Researcher: The target is cell division protein ZapA from a Deltaproteobacteria bacterium: MQVQITIRGRRYTVRGDDSGEDIQELAAELDRRMEEVARRTRSFDEYTVAMLTALNLLSEMARLRLATASRLDELDRDVTSIAAMLEAALPPDGGEADGGAEGSPAPQSEPGGAADPSTEDGTE

The starting minibinder is: MSKKELRKIFKAVLKDLFGDEDEEAIKKADSFDDRMDAIEEDEEDEDDEDEIVSAIIAFAIEMYALANGKNYEVIEDDD

Co-folded model of the target and the binder:
């Protein structure tokens, strides 16, 4: 059985054994997840959106298959770390933030305000 | 982070998650890697980014189906 679906404006032909109703639901859910990733990362780069979405799906699959609390915590941390690095390194193309604003300084420099998020590092 | 580094991380995550136990997931990861290598070798294309995005989405479709117990396969629609 072959079914055509559309995700992010791209058409795909999918072959499977069932009636194809499941594939339509899968496609709609995947499209929704990609849109959510694009919104959260504020990314206009379809490549980054697609990669982050695939990583999130893989993490979800691992959680369903492992079913072990401690392993799930480790996998979740790994995926979150990768996603954070991608968001900090998003390639806005010509508008690379102002001057190494990947300023998630955490990735490299030790400038104290490394994680500006605590604009008040001292507040704590 | 470059797209090639992201791809390496992606493959490492796949191997860590599935290990040696899920042959079908490993086969789909290998097929995706082959698609990506073919696209990148044809770098003289002006828009290989579009092909890369399409391959990633196709892989996501196949993997999401596997998570739901379905062995679906995305086919090129050049036929």

How does it sit?

Modeller: Its first and third helices lie against the target's helices, while a short strand pairs with the target's strand at T13 and R15. All structures and outcomes here are computed, not measured. Each variant is compared with the reference, the best design so far.

Researcher: What about L14V, Y64I, L66Y and E73K? Binder L14 touches target L58, Y64 meets L26, E29 and L57, L66 meets M61, and E73 pairs with R15.

Modeller: The set is predicted to be harmless, and the reference stays. I64 still covers target L26 and L57. V14 and Y66 lose packing and K73 loses the salt bridge, apparently at little net cost.

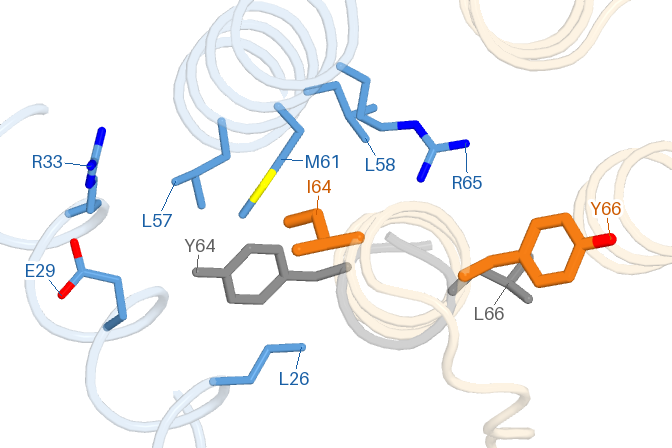
Y64I and L66Y near target L26, L57, M61 and R65, with old side chains gray, new ones orange and target residues blue. Throughout, dashed lines are the polar contacts of just the one model drawn; only those that persist from model to model count as bonds in the text.

Researcher: And L6F, R7S, L66A and N68A? L6 rests on target Y47, M51 and L86, L66 on M61, and N68 on L26; R7 has no steady partner.

Modeller: Predicted affinity falls. F6 keeps only target M51 and the alanines largely withdraw, so thinner packing may be responsible.

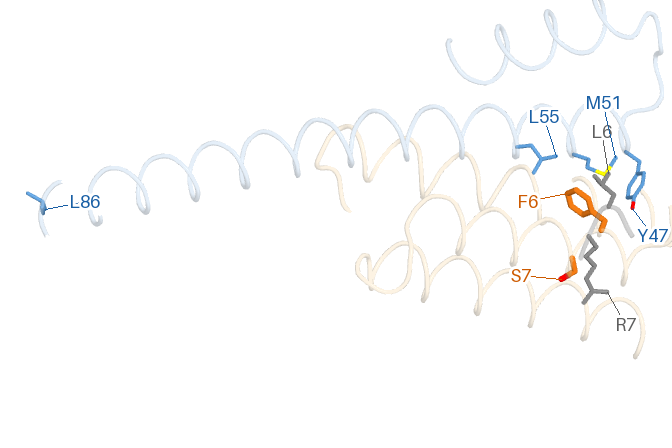
L6F and R7S near target Y47, M51 and L86.

Researcher: Next come R7Y, K70Q, Y72N and E73N. K70 bridges to target D18 and D22, Y72 nestles among V14, I23 and L26, and E73 pairs with R15.

Modeller: This ranks worse, and its placement is too uncertain to read contacts. Removing an aromatic anchor and several charge pairs together could explain it.

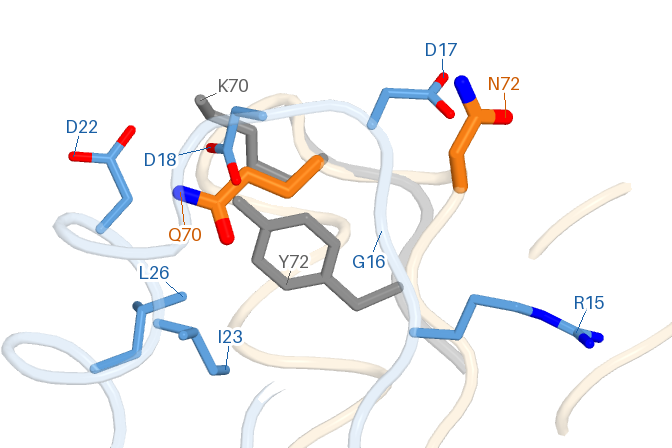
Y72N and K70Q, laid onto the reference pose, near target D18, D22 and I23.

Researcher: How about L17A, Y64L and D77V? L17 touches target A62 and L75, Y64 lies by L26 and L57, and D77 grazes R11 and T13.

Modeller: Computed binding goes up, making this the reference. L64 adds target L30, V77 rests on Y12, and A17 keeps A62. The new hydrophobic contacts plausibly help, though no replacement is tested alone.

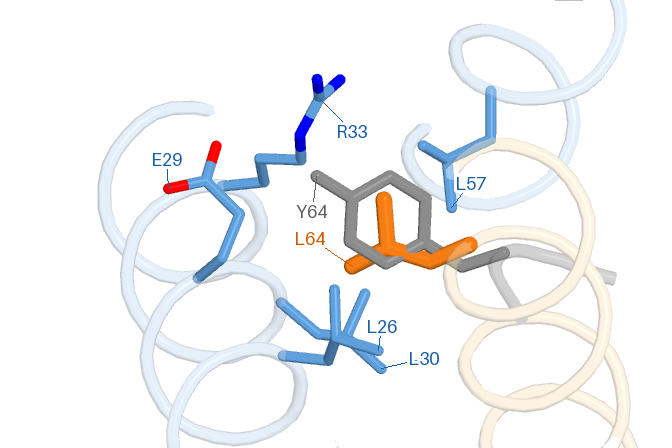
Y64L among target L26, E29, L30 and L57.

Researcher: Then L6Y, V13T and D78V? L6 touches target Y47 and M51, V13 touches L58, and D78's backbone bonds to R11.

Modeller: The ranking holds level, so none is kept. All those contacts survive, which may be why.

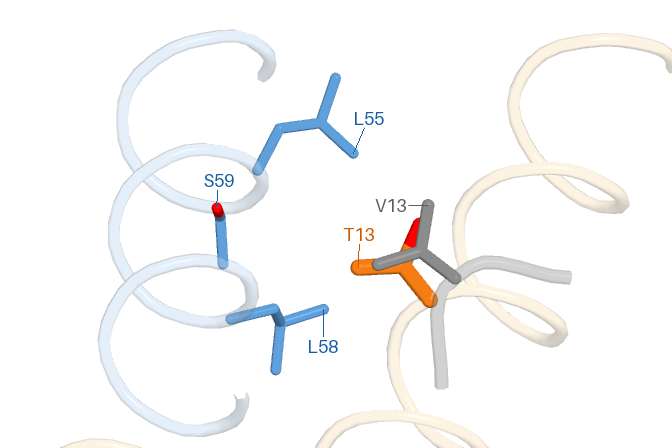
V13T near target L55, L58 and S59.

Researcher: What of A65L, A67S and N68T? A65 brushes target L26, N68 rests on it, and A67 meets M61.

Modeller: They are expected to reduce affinity. L65 gains target L26, but binder I61 shifts off I23 and L26, perhaps crowded by the extra bulk.

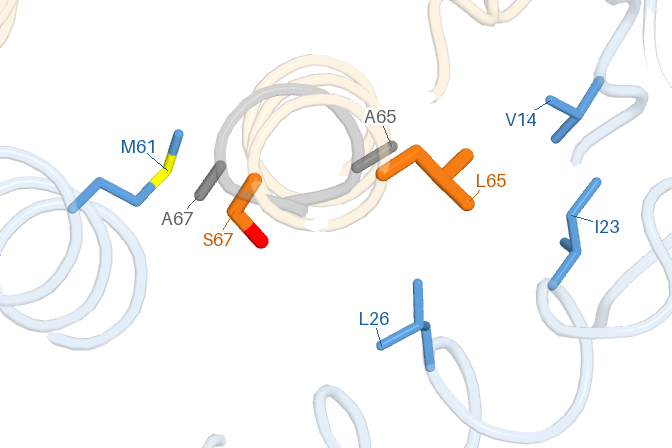
A65L and A67S near target I23, L26 and M61.

Researcher: Consider V13I, A17L and A60L, where the old residues touch target L58, A62, and L30 with A54, respectively.

Modeller: Predicted affinity is about unchanged, and the reference stands. L60 reaches target L57 while I13 loses L58, possibly an even trade.

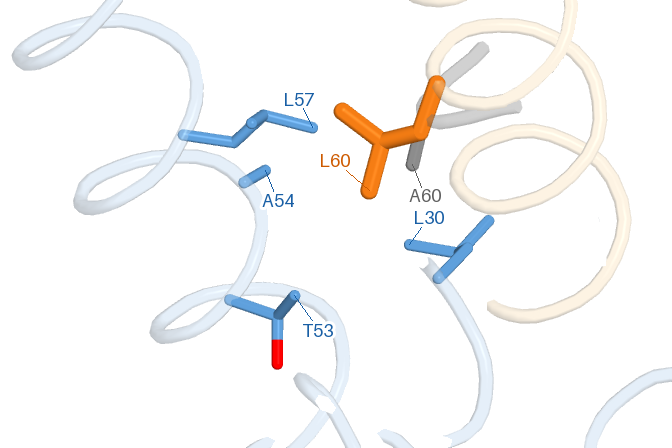
A60L among target L30, A54 and L57.

Researcher: And D22N, I61L, I75E and D78E? Binder D22 pairs with target R65, I61 fills a pocket around I23 and L30, I75 covers Q2, T13 and R15, and D78 bonds to R11.

Modeller: These are predicted to be harmless but are not kept. All four lose contacts, while binder S54 gains a hydrogen bond to target Y12. The contacts don't readily explain the tie.

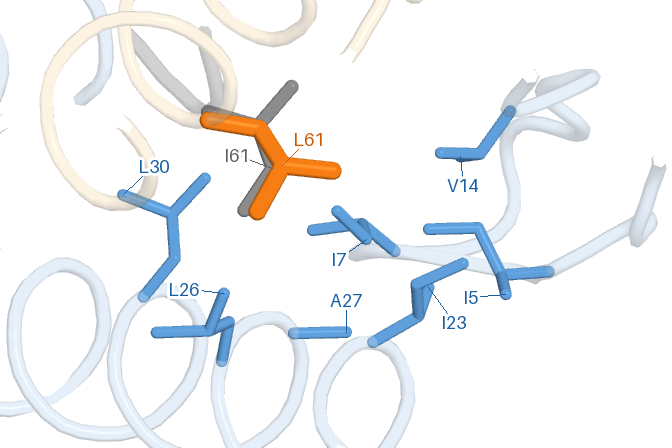
I61L near target I7, I23, L26 and L30.

Researcher: What about L6M, I52R, A67H and E73Q? L6 and I52 touch target Y47, A67 touches M61, and E73 pairs with R15.

Modeller: Computed binding hardly moves, leaving the reference in place. M6 loses target Y47, but R52 keeps it. Q73 retains the backbone bond to R15, suggesting that the salt bridge is dispensable.

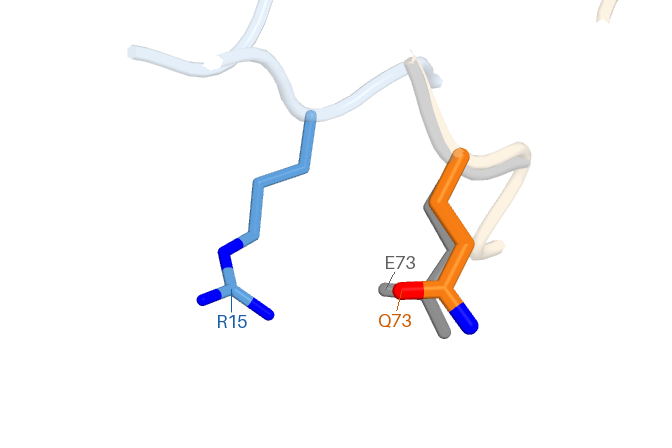
E73Q beside target R15.

Researcher: Now A17R, L64G and I75L? A17 meets target A62, L64 covers L26, L30 and L57, and I75 covers Q2, T13 and R15.

Modeller: The combination is predicted to be harmful. L75 keeps its partners, but R17 loses target A62 and G64 leaves its patch almost bare. Glycine also tends to destabilize helices.

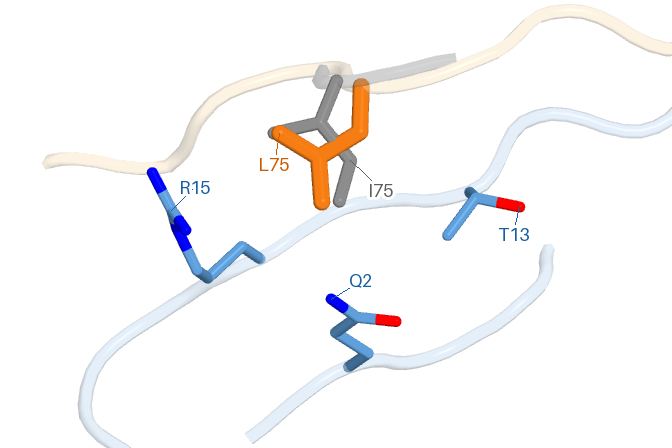
I75L beside target Q2, T13 and R15.

Researcher: Take F10L, L14A, S54D and A60T. F10 touches target M51, A54 and L55, L14 touches L58, S54 skims R10 and Y12, and A60 meets L30 and A54.

Modeller: Predicted affinity rises, and all four enter the reference. D54 forms a salt bridge with target R10 and a hydrogen bond with Y12, while L10 adds L58. A14 and T60 keep their partners. Either gain could contribute.

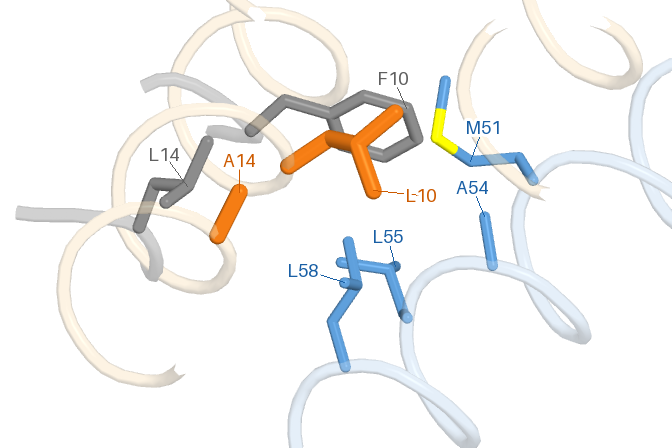
F10L and L14A against target M51, A54, L55 and L58.

Researcher: And A17S, V53I, L64I and E73G? A17 touches target M61 and A62, V53 touches R10, E46 and Y47, L64 touches L26 and M61, and E73 bonds to R15.

Modeller: That variant ranks worse. S17 loses target M61 and the other three keep their contacts, so the cause is unclear. Glycine might loosen the strand.

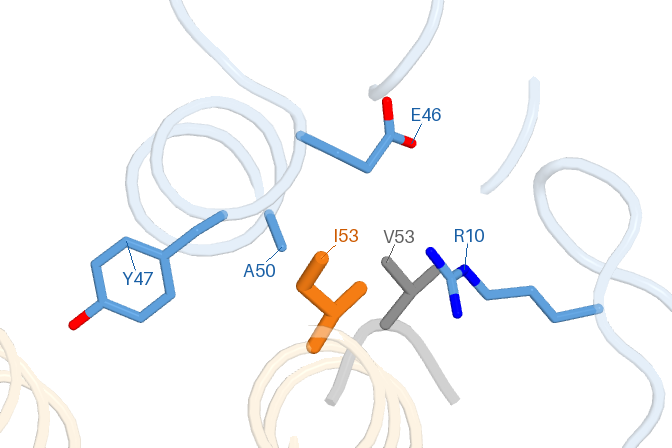
V53I near target R10, E46 and Y47.

Researcher: How do L6M, I61M, M63I and L64N fare? L6 touches target Y47 and M51, I61 sits among I7, I23 and L30, M63 meets L58, and L64 meets L26 and M61.

Modeller: Computed binding goes down. N64 touches only target L57, and binder M61 loses I7 and I23. A polar amide probably suits this greasy surface poorly.

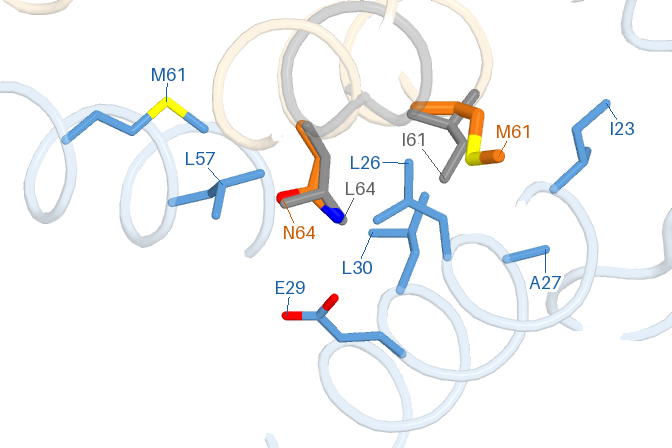
I61M and L64N near target I23, L26, L30 and L57.

Researcher: Then E49K, F59V, V74S and E76Q? E49 is near target D45, F59 grazes L58, V74 rests on Y12 and V14, and E76's backbone bonds to T13.

Modeller: Predicted affinity falls sharply. S74 gives up its hydrophobic packing and Q76 loses the backbone bond, suggesting weakened strand pairing. Shrinking F59 might also disturb the binder's fold.

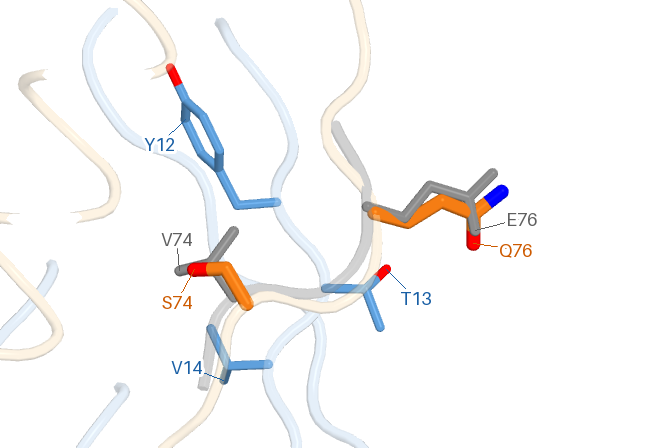
V74S and E76Q along target Y12, T13 and V14.

Researcher: What about L10V, E49K, D54N and E76M? L10 spans target M51 to L58, E49 faces D45, D54 engages R10 and Y12, and E76 bonds to T13.

Modeller: Together they rank worse. K49 gains a salt bridge to target D45 and M76 keeps its bond, but V10 loses its packing and N54 only hydrogen-bonds to R10. Those losses may outweigh the gain.

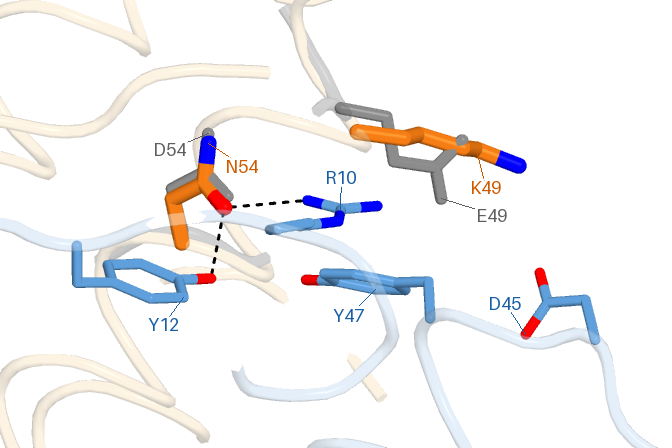
D54N and E49K near target R10, Y12 and D45.

Researcher: And V13A, E49F, I75E and D79N? V13 touches target L58 and S59, E49 faces D45, I75 covers Q2, T13 and R15, and D79 brushes R10.

Modeller: These are expected to enhance affinity and join the reference. E75 hydrogen-bonds to target Q2 and bridges to R15, while F49 removes a like-charge encounter. Both may help, though E75 made neither bond in the earlier, level variant, so context seems to matter.

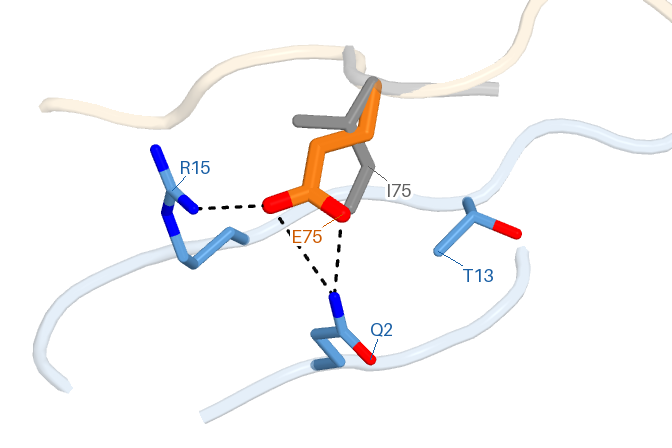
I75E beside target Q2, T13 and R15.

Researcher: What of L6A, D33S and E76P? L6 touches target Y47 and M51, D33 has no steady partner, and E76 bonds to T13.

Modeller: The set is predicted to be harmful. A6 keeps both partners, but P76 loses the bond to target T13. Proline lacks a backbone hydrogen to donate, so it may disrupt the pairing.

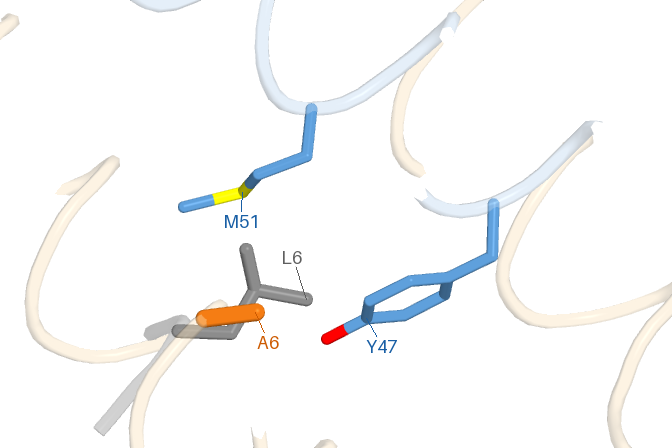
L6A beside target Y47 and M51.

Researcher: Which design is best overall?

Modeller: It carries F10L, V13A, L14A, L17A, E49F, S54D, A60T, Y64L, I75E, D77V and D79N, and ranks far better than the start, with a confidently predicted interface: MSKKELRKILKAAAKDAFGDEDEEAIKKADSFDDRMDAIEEDEEDEDDFDEIVDAIIAFTIEMLALANGKNYEVEEVDN

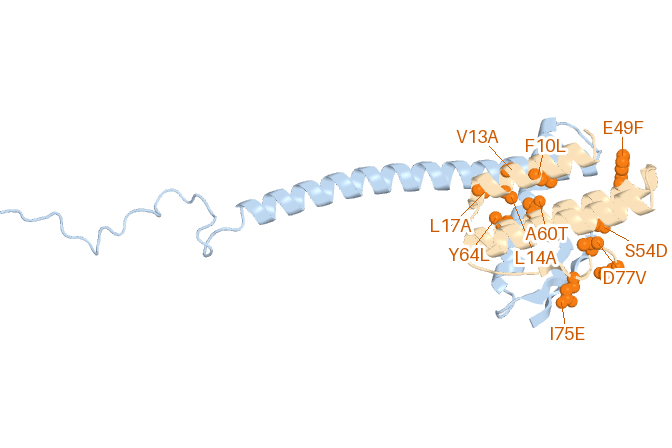
The final complex, target pale blue and binder pale orange, with changed side chains as orange spheres.

Researcher: What does this target want from a binder?

Modeller: The predictions favor hydrophobic packing on its helices: binder L6 and I56 at target Y47 and M51, L10 at L55, and I57, I61 and L64 across M34, L30 and L26. Alanines suffice at binder positions 13, 14 and 17, facing target L58.

They also favor an intact paired strand, with binder Y72 near target I23 and V74 and V77 on Y12, plus acidic side chains at binder positions 54, 70's neighboring strand position 75, facing target R10 and R15 respectively. Binder K70 complements target D18 and D22.

Since replacements come in groups, individual credit is uncertain. The predictions argue against glycine or asparagine at binder position 64, small polar residues at 72 and 74, and proline within the strand.